The reductase component of bacterial 4-hydroxyphenylacetate 3-monooxygenase presents a mixed chemical problem. The site is largely a face of β-strands, where hydrophobic side chains lie among threonines and charged residues, bordered by loops and a short stretch of helix. A binder has to cover the greasy parts without stranding the polar groups away from water. Here the candidate is a 71-residue minibinder, two helices joined by a loop.

Target sequence: MTNISSGLTDLDVREAMARLVTGVTVVTTHGADGDAGTTINSFTMITLEPPTVMICLNTRNRGYAAVAESGRFAVNVLSGSQAWIAELFATPGLSQHERFARLDTTRAGTGCPIIAGAASWLDCTVTEARRIGTHGVFFAEVKDAGVDRLDEVPLVYFRRSMHPLRHSTA

Starting binder: SLEEEAEEIEEQMAELMQQLAEMYEQAKADSGGEPTNPFQDEEVFEEFMEKFWQLQALKEQLLAVLAAMNQ

Folding the sequences together gives this model.
């Protein structure tokens, strides 16, 4: 899971993962209609063997349809300087093309976009999908991952702590 | 202190994440390892999702404590 680094310990990984769980993320994918993405707060690591994550999306979200079609996604944990990216992917009315035109991205092994400057990212393939009410739940195996610095203070917590995104208005 | 409160919330989140992992693995075992729908029992899946939403609520509490620390 982790990048090659001689300085990482089990305690450091656990601390970083707990902070990544509370970060704001953008889920990205690539499918027949091109790149798609959506801001979520529902990312959760489930197990490490095999490394399994889940995301939960409203079924009316354009990101839900894209992930259901492609069977893959990347989770981009935003850095403290990237609140504008969270807003970009949360703002209704913008096309996916318009959103991605404003970003620098690279490609994960699955073909999913990776947002440049993200604090960390996970490249995932969907293994199970389930619906409950208006939400789709995707469980996925992590195929690759990247981190900026696991032993640094997570910038996402400092930059995102009182932002009234979708939770306070929902 | 706010620092102690944040640490306590983080510990509660870690415990809840462990509970979610255990429920997921149990649901897979109960389904005979079915990869496309591990939660065969709707009540079990609803209980799993209730704990998942508790985790999201703890995230919001942690963010509020961290924001207070920055004032």
């Amino acid at each position: 899971m982790t990048n090659i680094s001689s300085g990482l310990t089990d305690l450091d990984v656990r601390e970083a993962m707990a902070r990544l769980v509370t970060g704001v993320t953008v889920v990205t994918t690539h499918g027949a209609d091109g790149d798609a993405g959506t801001t979520i707060n529902s990312f959760t690591m489930i197990t490490l063997e095999p490394p399994t994550v889940m995301i939960c999306l409203n079924t009316r979200n354009r990101g839900y349809a894209a992930v259901a079609e492609s069977g893959r996604f990347a989770v981009n944990v935003l850095s403290g300087s990237q609140a504008w990216i969270a807003e970009l992917f949360a703002t209704p009315g913008l096309s996916q093309h318009e959103r991605f035109a404003r970003l620098d991205t690279t490609r994960a092994g699955t073909g999913c976009p990776i947002i440049a400057g993200a604090a960390s990212w996970l490249d995932c393939t969907v293994t199970e999908a389930r619906r409950i009410g208006t939400h789709g739940v995707f469980f996925a195996e992590v195929k690759d991952a990247g981190v900026d610095r696991l032993d640094e203070v997570p910038l996402v917590y400092f930059r995102r702590s009182m932002h009234p995104l979708r939770h306070s208005t929902a | 202190s706010l620092e102690e409160e944040a640490e306590e919330i983080e510990e509660q989140m870690a415990e809840l994440m462990q509970q979610l992992a255990e429920m997921y693995e149990q649901a897979k075992a109960d389904s005979g390892g079915e990869p496309t729908n591990p939660f065969q029992d709707e009540e079990v899946f609803e209980e799993f999702m209730e704990k998942f939403w508790q985790l999201q609520a703890l995230k919001e509490q942690l963010l509020a404590v961290l924001a207070a620390m920055n004032q």

All structures here are computed, and every verdict on binding is a prediction from a modeled interface rather than a measurement.

We begin with L to A at position 63, in the binder's second helix, where the leucine only grazes target T22 and Y157. In this mutant, the association with the target is predicted to be far stronger than in the starting design. The alanine keeps just a glancing contact with Y157, so new packing does not explain the gain. More likely, a bulky side chain here keeps the helix from settling against the target. The mutation is carried forward, and this design becomes the running best.

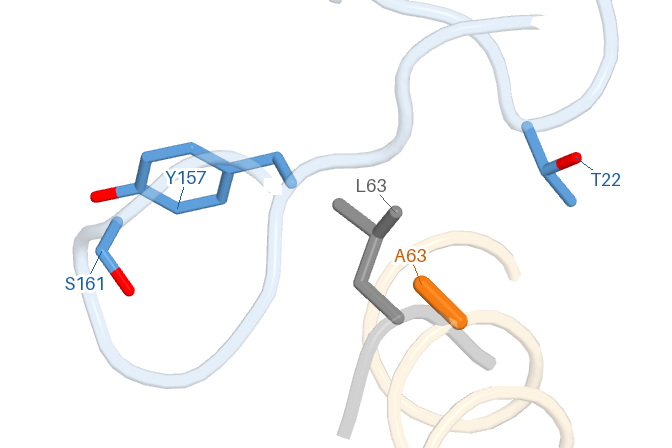
L to A at binder position 63 beside target T22, Y157 and S161, with the old side chain in gray, the new one in orange and target residues in blue. In every panel, a dashed line is a polar contact in that particular model; the description keeps to bonds found in a majority of the models.

Next is Y to N at position 24, in the first helix, where the tyrosine lies against target I46, T52 and F139. With this mutation, the binder is expected to bind far worse than the running best. The mutant cannot be placed reliably on the target, so there are no new contacts to describe. Presumably a short, polar amide cannot replace an aromatic ring over this largely hydrophobic patch. The tyrosine stays.

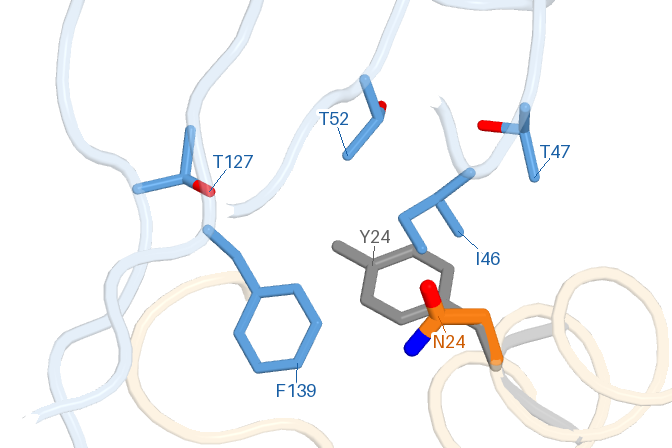
Y to N at position 24, with the mutant laid onto the earlier pose near target I46, T52 and F139.

Q to S at position 56, in the second helix, replaces a glutamine that hydrogen-bonds to target T44. With serine there, the modeled complex appears far less stable than the running best. The binder adopts a different pose, in which the serine just brushes target M45. Serine may be too short to fill the glutamine's space, although the changed pose makes it hard to blame any one contact. The mutation is dropped.

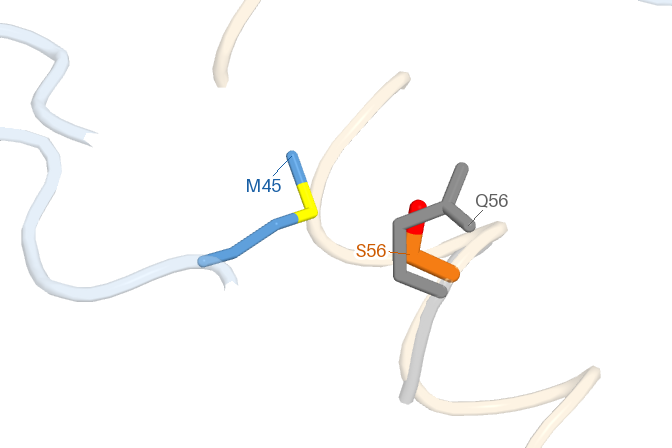
Q to S at position 56, with the old binder laid onto the new pose beside target M45.

One residue earlier, we evaluate L to S at position 55, where the leucine makes light contact with target T44. This binder is predicted to bind more weakly than the running best and is set aside. The serine finds no lasting partner, and binder E25 loses its contact with target T47. The leucine probably does more than its light touch suggests, perhaps by shielding the interface or bracing the binder's helices.

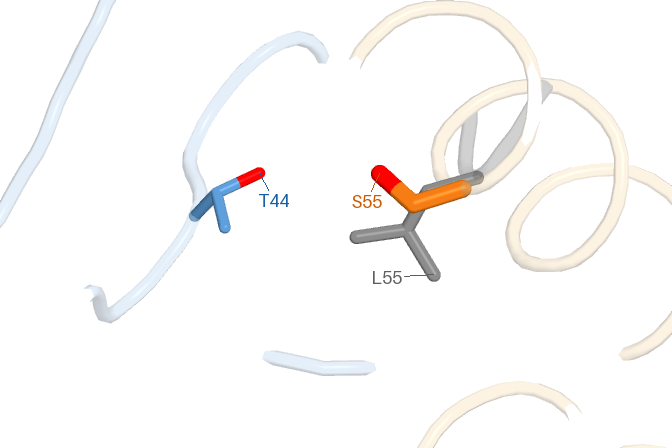
L to S at position 55, shown with target T44.

F to R at position 52 changes a second-helix residue whose ring nestles among target S42, T44, M54 and C56. The model suggests that this severely hinders recognition relative to the running best, and no trustworthy pose emerges. The likely cost is twofold: the ring's packing against the sulfur-bearing side chains is lost, and a charge would be buried with no acidic partner among those neighbors. The phenylalanine is retained.

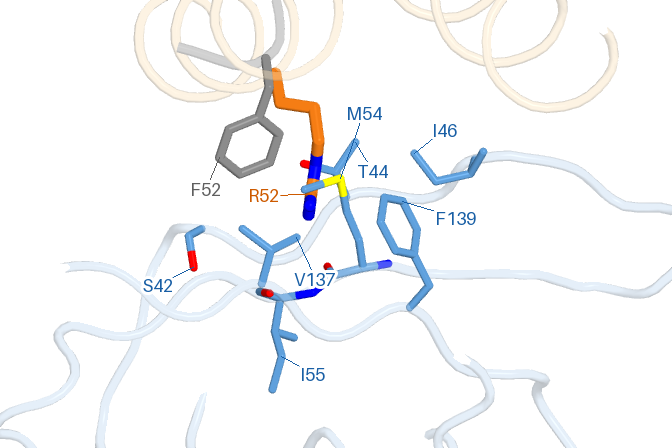
F to R at position 52, with the mutant laid onto the earlier pose near target S42, T44, I46 and M54.

Farther along that helix, the change is K to Q at position 59. The lysine rests on target V21 and hydrogen-bonds to the backbone of target F43. The predicted effect is a looser hold than the running best has, so lysine stays. Glutamine bonds to the V21 backbone instead. Binder F52 and L55 gain packing on target F43 and T44, respectively, but binder M13, E25 and Q56 lose their respective contacts with target V21, T47 and T44. A shorter, neutral side chain seems an incomplete substitute for lysine's long stem and charged tip.

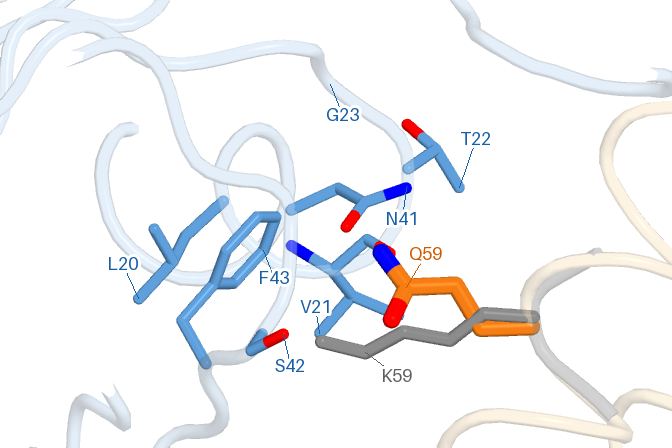
K to Q at position 59, with target residues including V21, T22, N41 and F43.

We return to the binder leucine that skims target T44, now with L to T at position 55. In the threonine mutant, the computed interaction is weaker than in the running best. Threonine makes no persistent contact, binder E25 comes off target T47, and binder Q56 loses its hydrogen bond to T44. Taken with the serine result, this suggests that the position favors a larger nonpolar residue with good helix propensity. Leucine is kept.

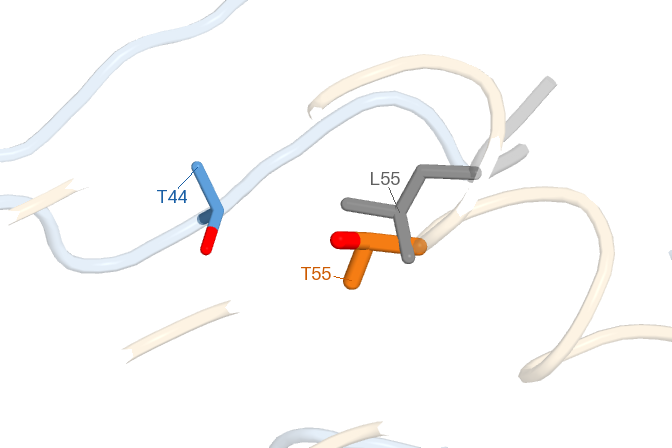
L to T at position 55, shown with target T44.

In the binder's loop, N to G at position 37 removes a side chain that leans on target E128. With glycine there, the binder is expected to bind about as well as the running best. Contact with E128 becomes marginal, while binder L55 gains packing on target T44 and binder M13 leaves target V21. The asparagine side chain appears to contribute little, or else these shifts cancel. The running best is unchanged.

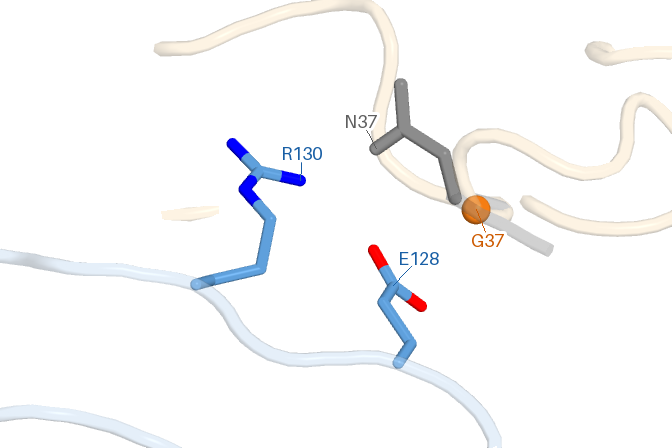
N to G at position 37, beside target E128 and R130.

A to I at position 63 puts a branched side chain where the alanine just reaches target Y157. Carrying isoleucine, the modeled complex appears less stable than the running best. The new side chain does pack against target T22, V156 and F158, but binder E25 loses target T47. Both leucine and isoleucine fare worse than alanine, so bulk here probably costs more in the seating of the helix than it earns in local contacts. Alanine remains.

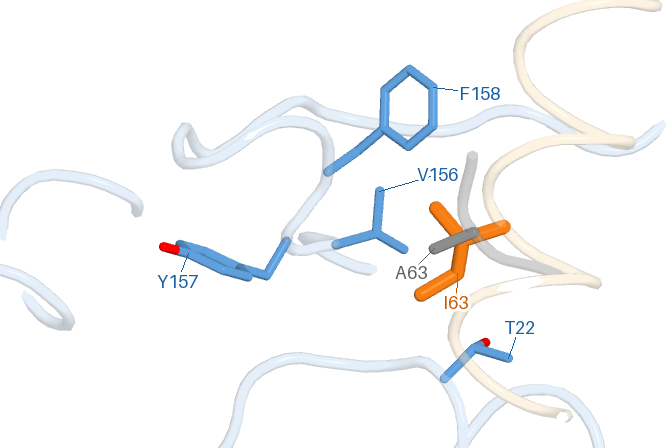
A to I at position 63, among target T22, V156, Y157 and F158.

Now we evaluate Q to M at position 56, again replacing the glutamine that hydrogen-bonds to target T44. This binder is predicted to bind more strongly than the running best. Methionine gives up the hydrogen bond and lies against target S42, while binder L55 settles onto T44 and binder M17 meets the target's own M17. Since glutamine and methionine both outperform serine, reach and packing seem to matter more here than hydrogen bonding. The running best now carries A63 and M56.

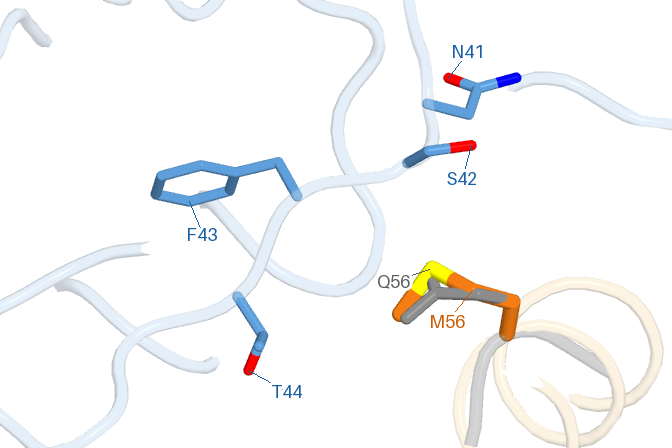
Q to M at position 56, beside target N41, S42, F43 and T44.

On that background comes K to V at position 59. The lysine now hydrogen-bonds to the backbone of target V21 and N41 and lies across V21 and T22. The model suggests that valine greatly impairs recognition compared with the running best. Only a faint contact with V21 survives. Elsewhere, binder N37 gains a backbone hydrogen bond to target E128 and binder F52 reaches target F43, but these apparently cannot compensate for a short side chain with no hydrogen-bond donor. Lysine stays.

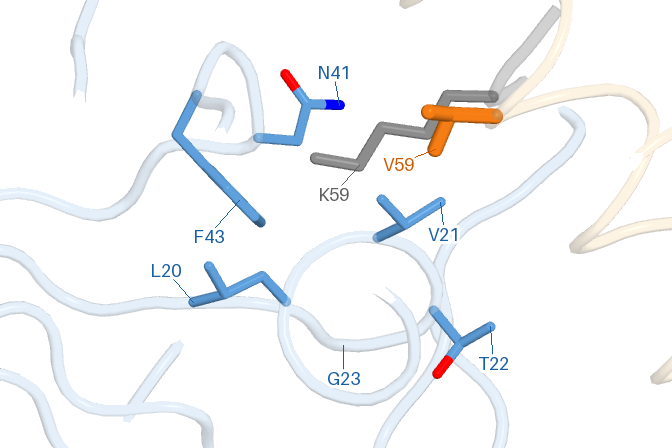
K to V at position 59, with target residues including V21, T22, N41 and F43.

In the first helix, E to K at position 25 reverses the charge of a residue that touches target T47. The predicted hold is neither appreciably tighter nor looser than that of the running best. The lysine has no consistent partner on the target, and the contact between binder M17 and target M17 disappears. Neither lost contact seems to bear much load. The mutation is not carried forward.

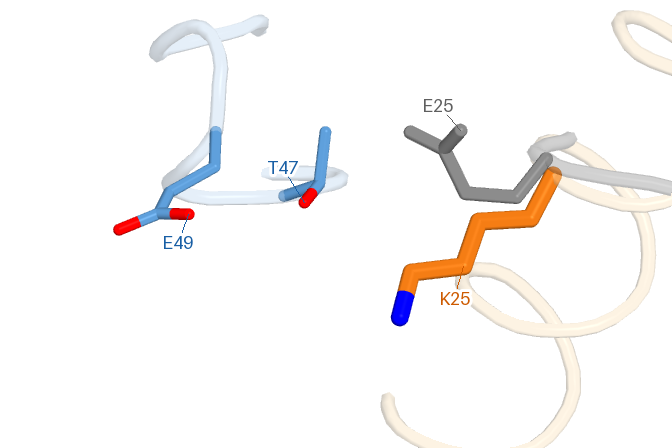
E to K at position 25, near target T47 and E49.

F to Q at position 39 alters a loop residue that sits against target F139 and makes a backbone hydrogen bond to target R130. In the glutamine mutant, binding is predicted to be far weaker than in the running best. Both contacts go, and neighboring binder P38 loses its packing on target E128. Glutamine has the same backbone groups, so the ring probably anchors the loop where that hydrogen bond can form. Phenylalanine is kept.

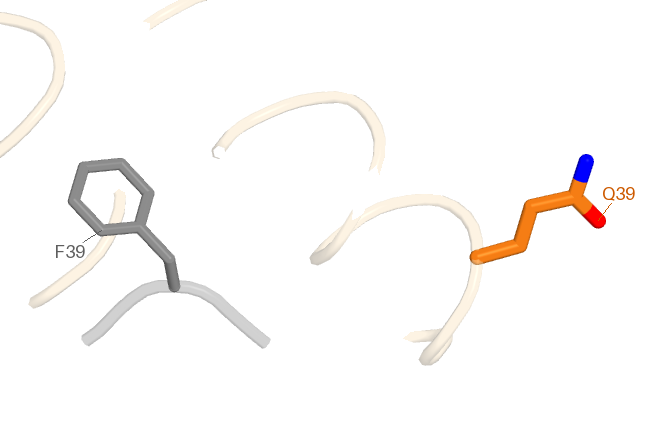
F to Q at position 39, with the old binder laid onto the new pose and no target residue near enough to draw.

Near the end of the second helix, M to R at position 69 replaces a residue with no sustained target contact. If this mutation is made, the binder is expected to bind about as well as the running best. Arginine does not engage the target either, which suggests that the position lies outside the working interface. Methionine remains.

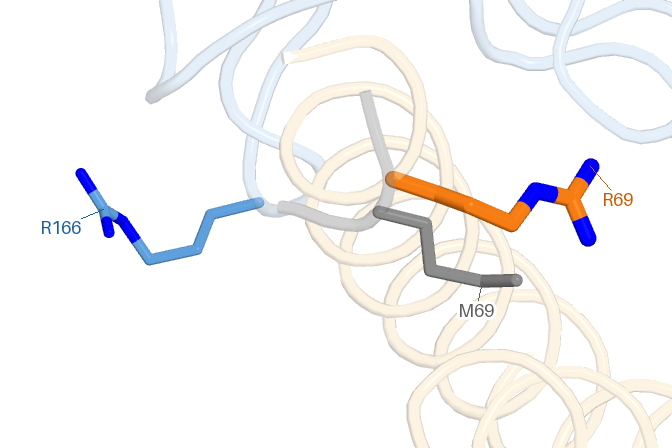
M to R at position 69, shown with target R166.

K to T at position 59 again replaces the lysine that covers target V21 and T22 and bonds to the backbone of V21 and N41. Carrying threonine, the modeled complex appears less stable than the running best. Threonine merely grazes V21, and binder M17 shifts from target M17 to target M45. The hydroxyl could donate a hydrogen bond, but it probably cannot reach lysine's partners. The contacts do not explain why the penalty is milder than with valine. Lysine is retained.

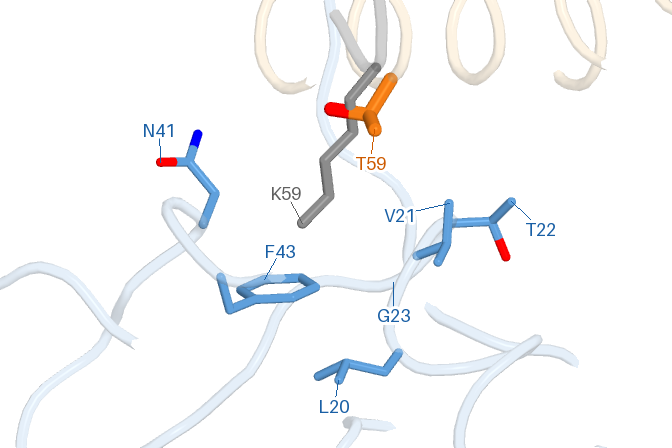
K to T at position 59, with target residues including V21, T22, N41 and F43.

Back in the loop, we evaluate P to L at position 38, where the proline rests on target E128. This binder is predicted to bind more strongly than the running best and takes its place. Leucine packs against target E128 and F139 and makes backbone hydrogen bonds to E128 and R130. Binder N37 also gains a backbone bond to E128, and binder P35 meets target T127. Meanwhile, binder M17 moves from target M17 to target M45, and binder F45 loses target F139. Replacing proline frees a backbone NH and relaxes the chain, which plausibly lets the loop pair with the target strand while the leucine adds hydrophobic cover.

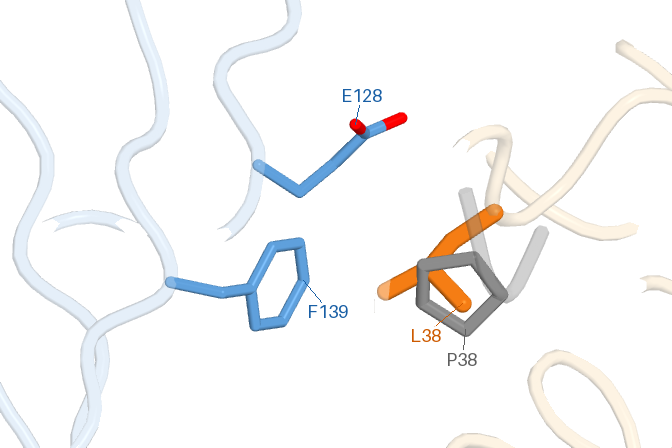
P to L at position 38, beside target E128 and F139.

The best design of the series thus combines L to A at position 63, Q to M at position 56 and P to L at position 38. It is predicted to bind far better than the starting design, and its interface is modeled with confidence.

Final binder: SLEEEAEEIEEQMAELMQQLAEMYEQAKADSGGEPTNLFQDEEVFEEFMEKFWQLMALKEQLAAVLAAMNQ

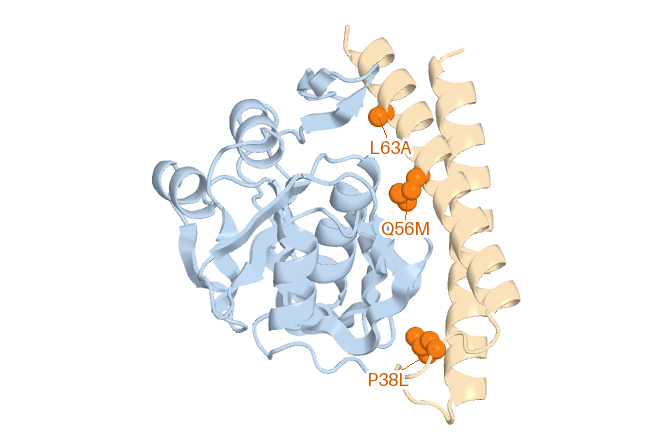
The whole final complex, with the target in pale blue, the binder in pale orange and the side chains that differ from the start as orange spheres.

The predictions favor a binder that lays aromatic rings on the target's strands: binder Y24 on target I46, T52 and F139, binder F39 on target F139, and binder F52 among target S42, T44, M54 and C56. The polar or charged replacement tried at each is very costly. Binder F45, F48, M49 and W53 extend this hydrophobic surface in the model, though no mutant tests them. In the binder's loop, leucine is favored over proline at 38, with backbone hydrogen bonds running to target E128 and R130.

Along the binder's second helix, the predictions favor leucine at 55, a long, nonpolar methionine at 56, a lysine at 59 that can reach the target backbone, and a small alanine at 63. They argue against small polar residues at 55 and 56, shorter neutral ones at 59, and bulk at 63, even when it adds contacts. Binder positions 25, 37 and 69 each tolerate the one substitution tried, making them the likeliest places to vary the sequence at little predicted cost.